Tuning a minibinder against a ribosomal-protein-alanine N-acetyltransferase

The starting design is a 69-residue helical minibinder with an acidic tail at its N-terminus. Its target is a ribosomal-protein-alanine N-acetyltransferase from Beutenbergiaceae. All structures here are computed rather than measured, so every effect on binding is a prediction.

Target sequence: MWPTRITDGRLELRPLRRRDFREWNELRRRNAAWLQPWEATVPPTEGRPAMTFGQWIRESNRAARAGQSRPWAVWLEGRLVGQVTVTGITRGSLSSAAIGYWISRDVAGRGITPRAVALAVDDCFGTLGLHRVEINIRPENAASLRVVAKLGLRDEGVRKAYLHIQGHWADHRTFAITAEEVTGTMVERLEANLAAAAAAAAAAAAVPAAPEPREIPGS

Starting design: DDDDDDDDDDDQKEQAEQLKATRKFAEENGYDFEEVLSKFRTLHGQNPGNFDPEAILEQVKREIEEEEQ

Folding the sequences together gives this model.
């Protein structure tokens, strides 16, 4: 069913609407330099005409209703802060989708992205009934790599020249997880992983500091 | 239902605003209008999530300047 929304405390995944045009443009403008190195582009050989925002929203909703994608925007306390998009939904023997995501720089590093992605994966395994989800990340994108590490996705290697970015085809690392690998929900898996990381950090901090160098007696 | 009529009006308004921004930009920088408009449309189509004319026109400026080298 589309449109649909997912709410988790102050966080909401819901689709963009035509009335979000100004907020979307403001968000994109202030994050342009932050996002540009990682955003997929359409190669010139595809010959696609530009769309208005309204056309883009209508086409995105049409594709989602057809079961081809789930293009959620990420809302924090009612403010638009990013996107999580399920794409490449393939049924049959593969039963898989890919997830792309980005978050605004001013809220990055607050755990928002891993939780938003976890919610989307739970929707893929639950509502959509998919077997597998993958995330493809430029090797240089440390922020995105931290997200998949927190979620505990398996590294499946490098796809050479996988997505078009800034005029060229770029290598991506593929991370994946299947429904059978998740006990309970991805949100619960994320929470368990974060708790384990906090416990490990607390144990490391308890290690006594190295002895301080002796002061040299007055010579 | 009949949201299509409102959608067409919104689309035409957005397109008119893009054209106006493109003319102003070409005049302000001394560029050929048809060249700017052609590059604008190409770059806009290559960046499907970007609907801000100023951002797209800044990319047009970079392309024109690179070609003049």
């Amino acid at each position: 069913m589309w449109p649909t929304r997912i709410t988790d405390g102050r966080l909401e995944l819901r689709p963009l609407r035509r009335r979000d045009f100004r907020e979307w443009n403001e968000l994109r403008r202030r994050n342009a330099a932050w996002l540009q190195p990682w955003e997929a582009t359409v190669p010139p050989t595809e010959g696609r005409p530009a769309m208005t925002f309204g056309q883009w929203i209508r086409e995105s909703n049409r594709a989602a209703r057809a079961g081809q994608s789930r293009p959620w925007a990420v809302w924090l306390e009612g403010r638009l802060v990013g996107q999580v998009t399920v794409t490449g939904i393939t049924r049959g023997s593969l039963s898989s989708a890919a997830i792309g995501y980005w978050i605004s720089r001013d809220v990055a590093g607050r755990g928002i992205t891993p939780r938003a992605v976890a919610l989307a994966v739970d929707d893929c395994f639950g509502t959509l009934g998919l077997h597998r989800v993958e995330i493809n990340i430029r090797p240089e994108n440390a922020a995105s790599l931290r997200v998949v590490a927190k979620l505990g996705l398996r590294d499946e290697g490098v796809r050479k020249a996988y997505l078009h970015i800034q005029g060229h085809w770029a290598d991506h690392r593929t991370f994946a997880i299947t429904a059978e690998e998740v006990t309970g929900t991805m949100v619960e898996r994320l929470e368990a992983n974060l708790a384990a990381a906090a416990a490990a950090a607390a144990a490391a901090a308890a290690v006594p500091a190295a002895p301080e160098p002796r002061e040299i007696p007055g010579s | 239902d009949d949201d299509d009529d409102d959608d067409d009006d919104d689309d035409q308004k957005e397109q008119a605003e893009q054209l106006k921004a493109t003319r102003k930009f070409a005049e302000e920088n001394g560029y050929d209008f048809e060249e700017v408009l052609s590059k604008f449309r190409t770059l806009h189509g290559q960046n499907p999530g970007n609907f801000d004319p100023e951002a797209i026109l800044e990319q047009v400026k970079r392309e024109i300047e690179e070609e003049e080298q």

The binder's tail and first helix lie against the target's R18, F21, T52, F53 and R58. Its second helix meets a target loop at V42, A50 and M51. The binder loop that follows reaches the target's W24, N25 and R29, and sets the binder's F51 against target residues T52, F53 and W56. Each variant below is made from the running best and compared with it, and mutations always refer to the binder.

Variant 1. D11E comes paired with Q46Y. D11, in the first helix, hydrogen bonds to and packs against the target's T52 and forms a salt bridge with its R58. Q46, in the second helix, shares a backbone hydrogen bond with the target's V42. The pair is expected to reduce affinity sharply, and the starting design remains the running best. The model cannot place this variant with confidence. Glutamate keeps the charge but may overshoot aspartate's partners, and tyrosine may crowd the target loop; either could be responsible.

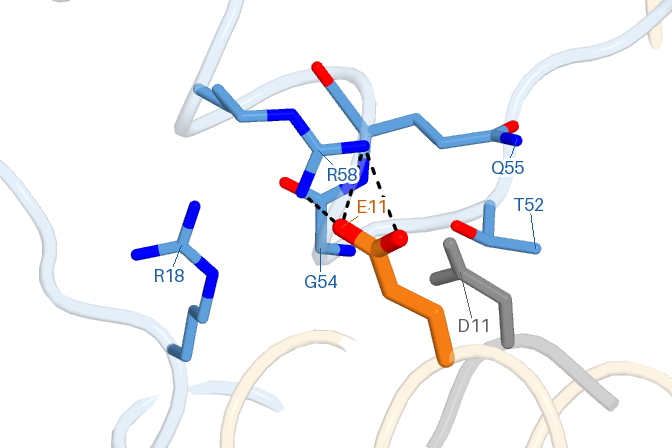
D11E beside target residues R18, T52, Q55 and R58, with the old side chain gray, the new one orange and the target's residues blue. These views use one predicted model apiece and draw its polar contacts as dashes; only those that persist from model to model count as bonds in the text.

Variant 2. H44K changes a second-helix histidine that rests on the target's A50 and hydrogen bonds to the backbone of its M51. By the model, the result is less likely to bind, and it is set aside. Lysine makes the same contacts, so they do not explain the loss. Possibly a compact ring suits this spot better than a flexible, charged chain.

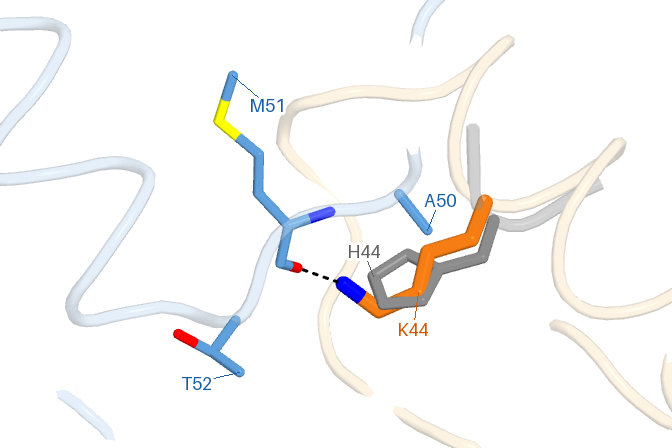
H44K beside target residues A50, M51 and T52.

Variant 3. This variant combines Q15E and F51L. Q15, in the first helix, leans on the target's T52. F51, in the loop after the second helix, packs against the target's T52, F53 and W56, while its backbone hydrogen bonds to the target's N25. A large drop in affinity is expected, so neither mutation is kept. No reliable pose emerges. Leucine is smaller than phenylalanine and may fill this aromatic patch poorly, though the new charge at position 15 could also contribute.

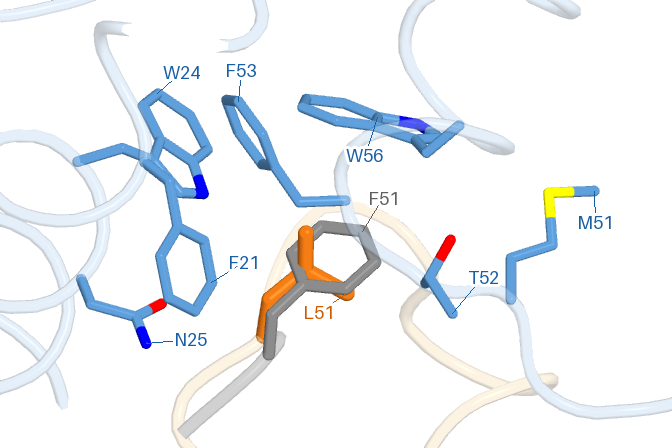
F51L among target residues F21, W24, N25, T52, F53 and W56.

Variant 4. Q15K arrives with T42S. Q15 packs against the target's T52, whereas the binder's T42, in the second helix, has no lasting contact with the target. Together they are expected to enhance affinity, and this variant becomes the running best. K15 still lies against T52, and S42 just grazes the target's P44. Lysine's long hydrocarbon stem can pack much as glutamine does, but such modest contact changes neither explain the gain nor show which mutation supplies it.

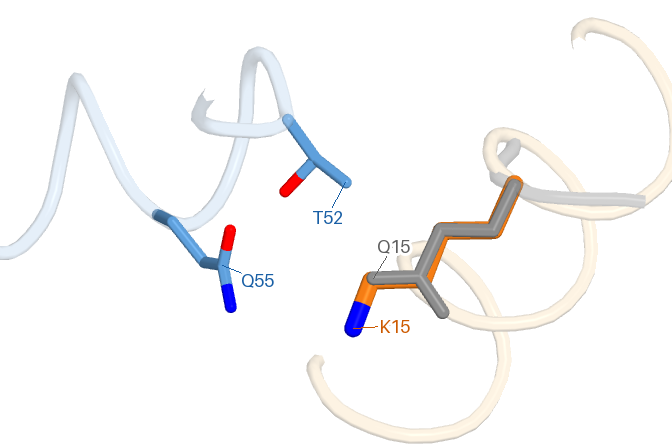
Q15K beside target residues T52 and Q55.

Variant 5. Q59N shortens a third-helix glutamine that only brushes the target's Q36. Predicted affinity is essentially unchanged, and the running best keeps Q59. Asparagine has no steady contact with the target, which suggests that the original touch at the rim is worth little.

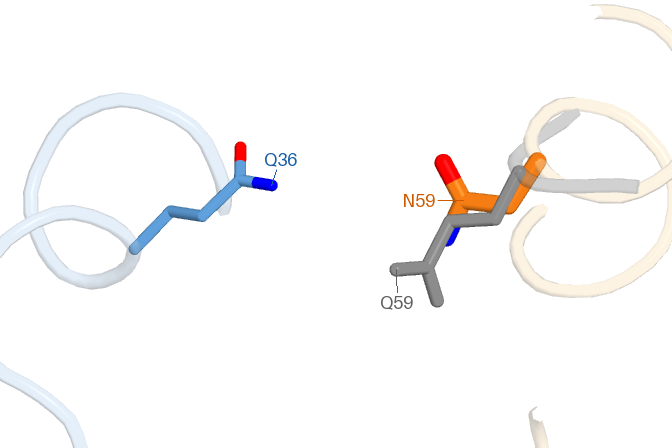
Q59N near the target's Q36.

Variant 6. D7N and E14Q each turn an acid into its amide. D7, in the tail, packs against the target's R18 and R58 and forms salt bridges with both. E14, in the first helix, packs on the target's F21 and T52 and hydrogen bonds to the backbone of its F53. The model finds this variant much less likely to bind, and it is dropped. N7 loses the salt bridges and only skims R18, while Q14 keeps the glutamate's contacts. Elsewhere, the binder's D4 settles against the target's R58, and its F51 against the target's F21. The lost charge pairing is the most visible explanation, although a neutral amide at position 14 may also accept the backbone hydrogen bond more weakly.

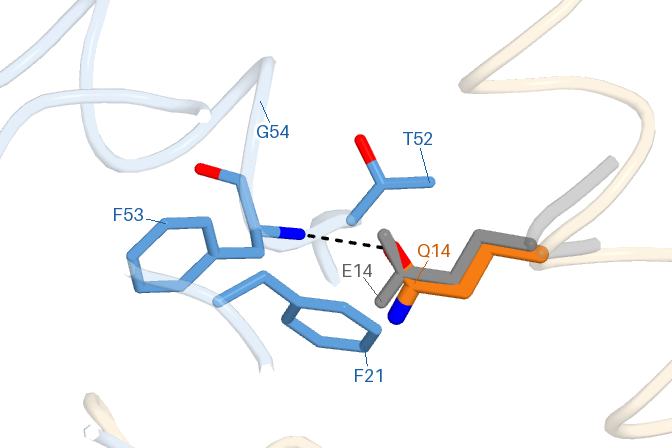
E14Q beside target residues F21, T52, F53 and G54.

Variant 7. Here the mutations are Q46E and G49A. In the running best, Q46 packs on the target's V42 and P44 in addition to its backbone bond with V42. G49, in the binder's loop, hydrogen bonds through its backbone to the target's W24. Affinity is expected to fall steeply, and both original residues stay. The backbone bonds survive, but E46 no longer packs on V42 or P44. A charged group may sit badly against these nonpolar residues, or alanine may strain a turn that favors glycine.

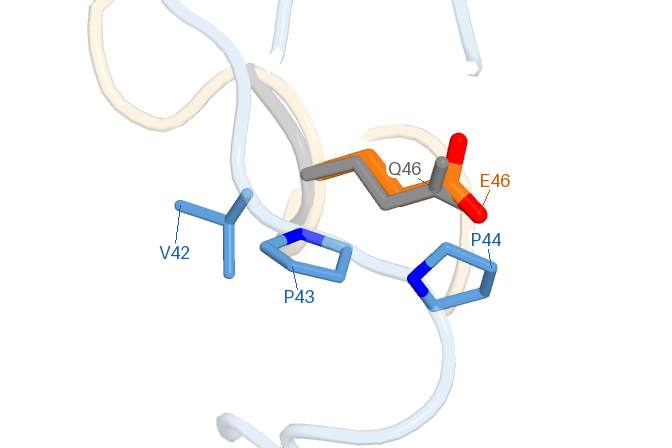
Q46E beside target residues V42, P43 and P44.

Variant 8. D7Y and D11M put larger, uncharged side chains in place of two aspartates. D7 pairs with the target's R18 and R58, and D11 engages its R58 and T52. This variant is far less likely to bind, by the model, and goes no further. Its position on the target is too uncertain to read contacts from. Neither tyrosine nor methionine can form a salt bridge, so the loss plausibly comes from leaving the arginines without these partners.

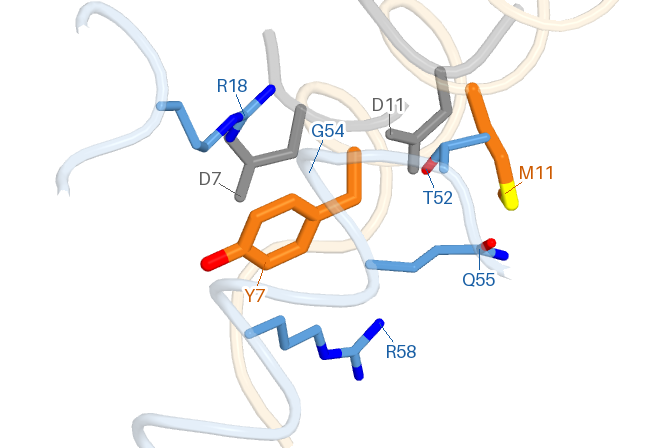
D7Y and D11M beside target residues R18, T52, Q55 and R58.

Variant 9. E14Q is now combined with Q46L. E14 contacts the target's F21, T52 and F53 backbone, while Q46 sits against its V42 and P44. The prediction is a major reduction in affinity, leaving the running best as it is. The model offers no trustworthy complex. Leucine might seem a natural match for valine and proline, but tyrosine, glutamate and leucine at position 46 have all appeared in much poorer variants, as has E14Q. Each came with a second mutation, so the blame cannot be assigned.

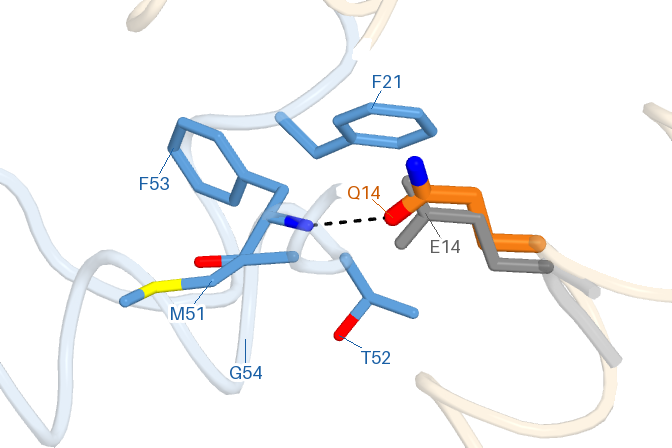
E14Q beside target residues F21, M51, T52 and F53.

Variant 10. D7Q, on its own, replaces the aspartate that forms salt bridges with the target's R18 and R58. It is expected to reduce affinity and is not carried forward. Glutamine still packs against both arginines and hydrogen bonds to R58, but the salt bridges are gone. With nothing else mutated, this is the most direct sign that negative charge helps here and that a neutral hydrogen bond does not fully replace it.

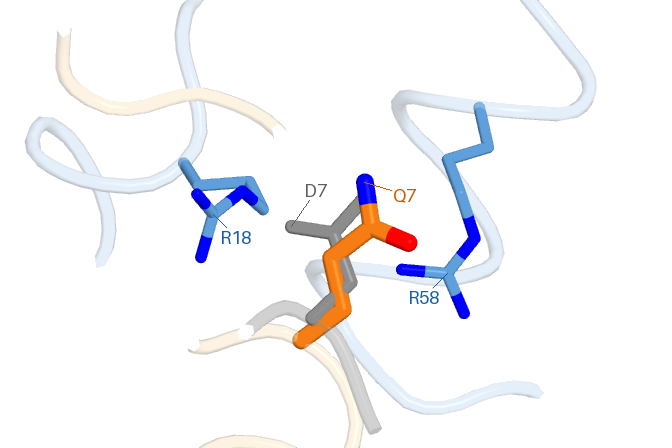
D7Q beside the target's R18 and R58.

Variant 11. D6Y and D7W bring aromatic rings into the tail. D6 makes only glancing contact with the target's R18, while D7 pairs with both R18 and R58. The modeled chance of binding falls a long way, and the aspartates are retained. Y6 also just grazes R18, and W7 packs on both arginines without salt bridges. Aromatic rings can stack against arginine, but that apparently does not make up for the missing charge, in line with the other replacements of D7.

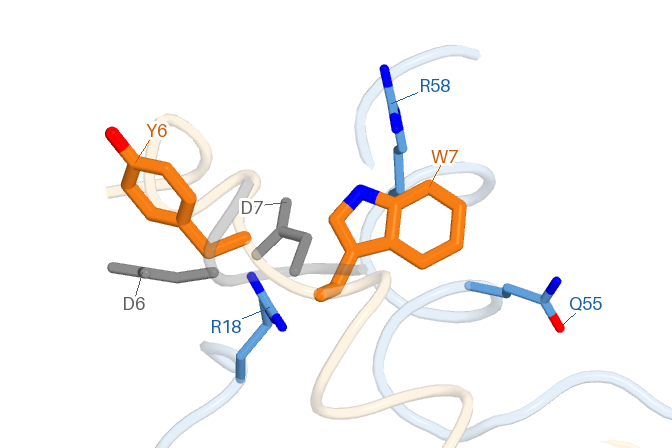
D7W and D6Y beside target residues R18, Q55 and R58.

Variant 12. N50I changes the loop residue between the binder's G49 and F51, an asparagine with no steady target contact. The model rates this variant more likely to bind, making it the new running best. I50 itself only brushes the target's R28, but its neighbors shift: G49 gains a backbone hydrogen bond to R28, and F51 loses its backbone bond to the target's N25. The branched isoleucine may work indirectly, by favoring a loop shape that fits the target better.

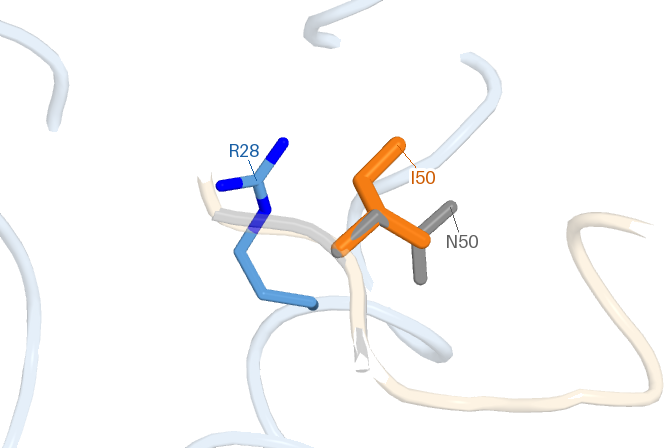
N50I near the target's R28.

Variant 13. D10E lengthens a first-helix acid that has no lasting contact with the target. Affinity is expected to stay about the same, so D10 remains. Glutamate finds no steady partner either, and swapping one free acid for another presumably changes little.

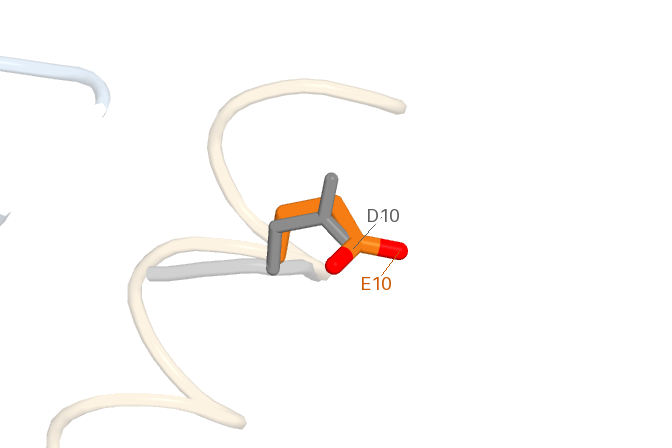
D10E, with no target residue close enough to be drawn.

Variant 14. D8T is paired with G45A. D8, in the tail, has no regular partner on the target, and G45, in the second helix, lightly touches the target's V42, R48 and A50. The combination is expected to enhance affinity and takes over as the running best. T8 stays clear of the target, while A45 now packs on A50. Its methyl group plausibly fills a small gap, and alanine generally stabilizes a helix better than glycine does. Still, neither mutation is tested alone, so the credit belongs to the pair.

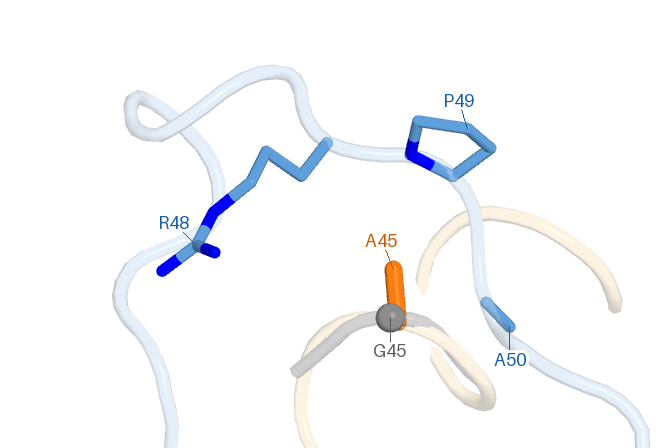
G45A beside target residues R48, P49 and A50.

Variant 15. D10E is tried in the updated background, where D10 now forms a salt bridge with the target's R18. The variant is about as likely to bind as before, by the model, and the running best stands. E10 makes no steady target contact. Losing the bridge at no evident cost suggests that it is dispensable, perhaps because the nearby tail offers other acids.

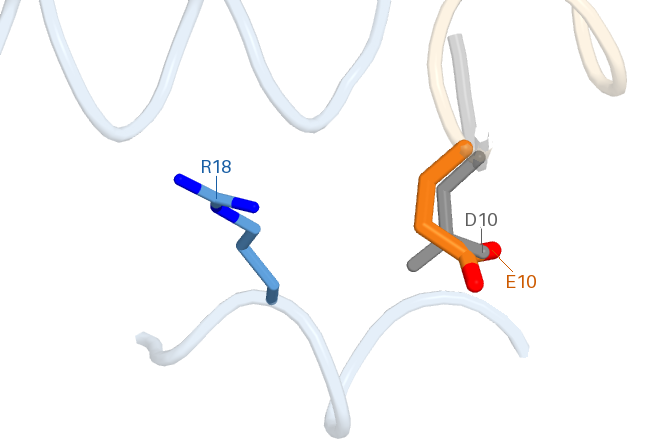
D10E near the target's R18.

The best design overall is variant 14, which carries D8T, Q15K, T42S, G45A and N50I. The model places it confidently and finds it far more likely to bind than the starting design.

Final design: DDDDDDDTDDDQKEKAEQLKATRKFAEENGYDFEEVLSKFRSLHAQNPGIFDPEAILEQVKREIEEEEQ

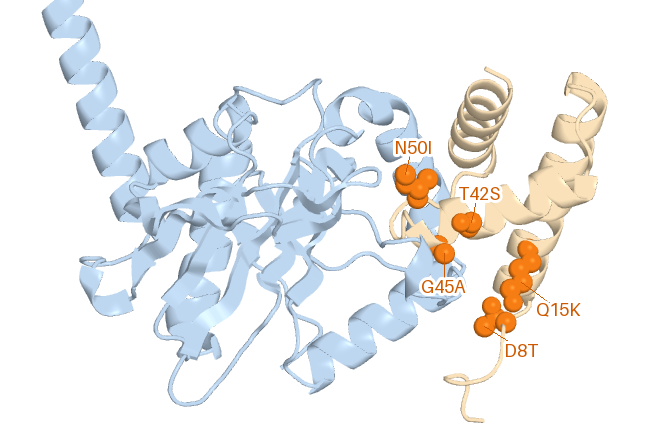
The final complex, with the target pale blue, the binder pale orange and the side chains that differ from the start as orange spheres.

So what does this target want? The predictions favor acidic side chains facing its R18 and R58. In the final model, the binder's D10 and D11 form those salt bridges. D7 no longer shows a steady contact there, yet every variant that replaced it with an amide or an aromatic fared worse, so it is prudent to keep. Another acid, the binder's D52, pairs with the target's R29, though it was never varied.

Around the target's T52, the favored arrangement has a short acid at binder position 11, glutamate at 14 reaching the target's F53 backbone, and lysine at 15. The aromatic ring of the binder's F51 packs against the target's W24, T52, F53 and W56. Along the target's loop, the best design sets H44 and a small alanine at 45 against A50, with Q46 and P48 against V42. The binder's G49 offers its backbone to the target's W24 and R28, apparently helped by isoleucine at 50.

The predictions argue against removing the charge at binder position 7 or putting lysine at 44. They also counsel caution with D11, E14, Q46, G49 and F51, although those were only changed in pairs. Each improving variant leaves these residues intact and includes a mutation at a position that had little or no contact with the target.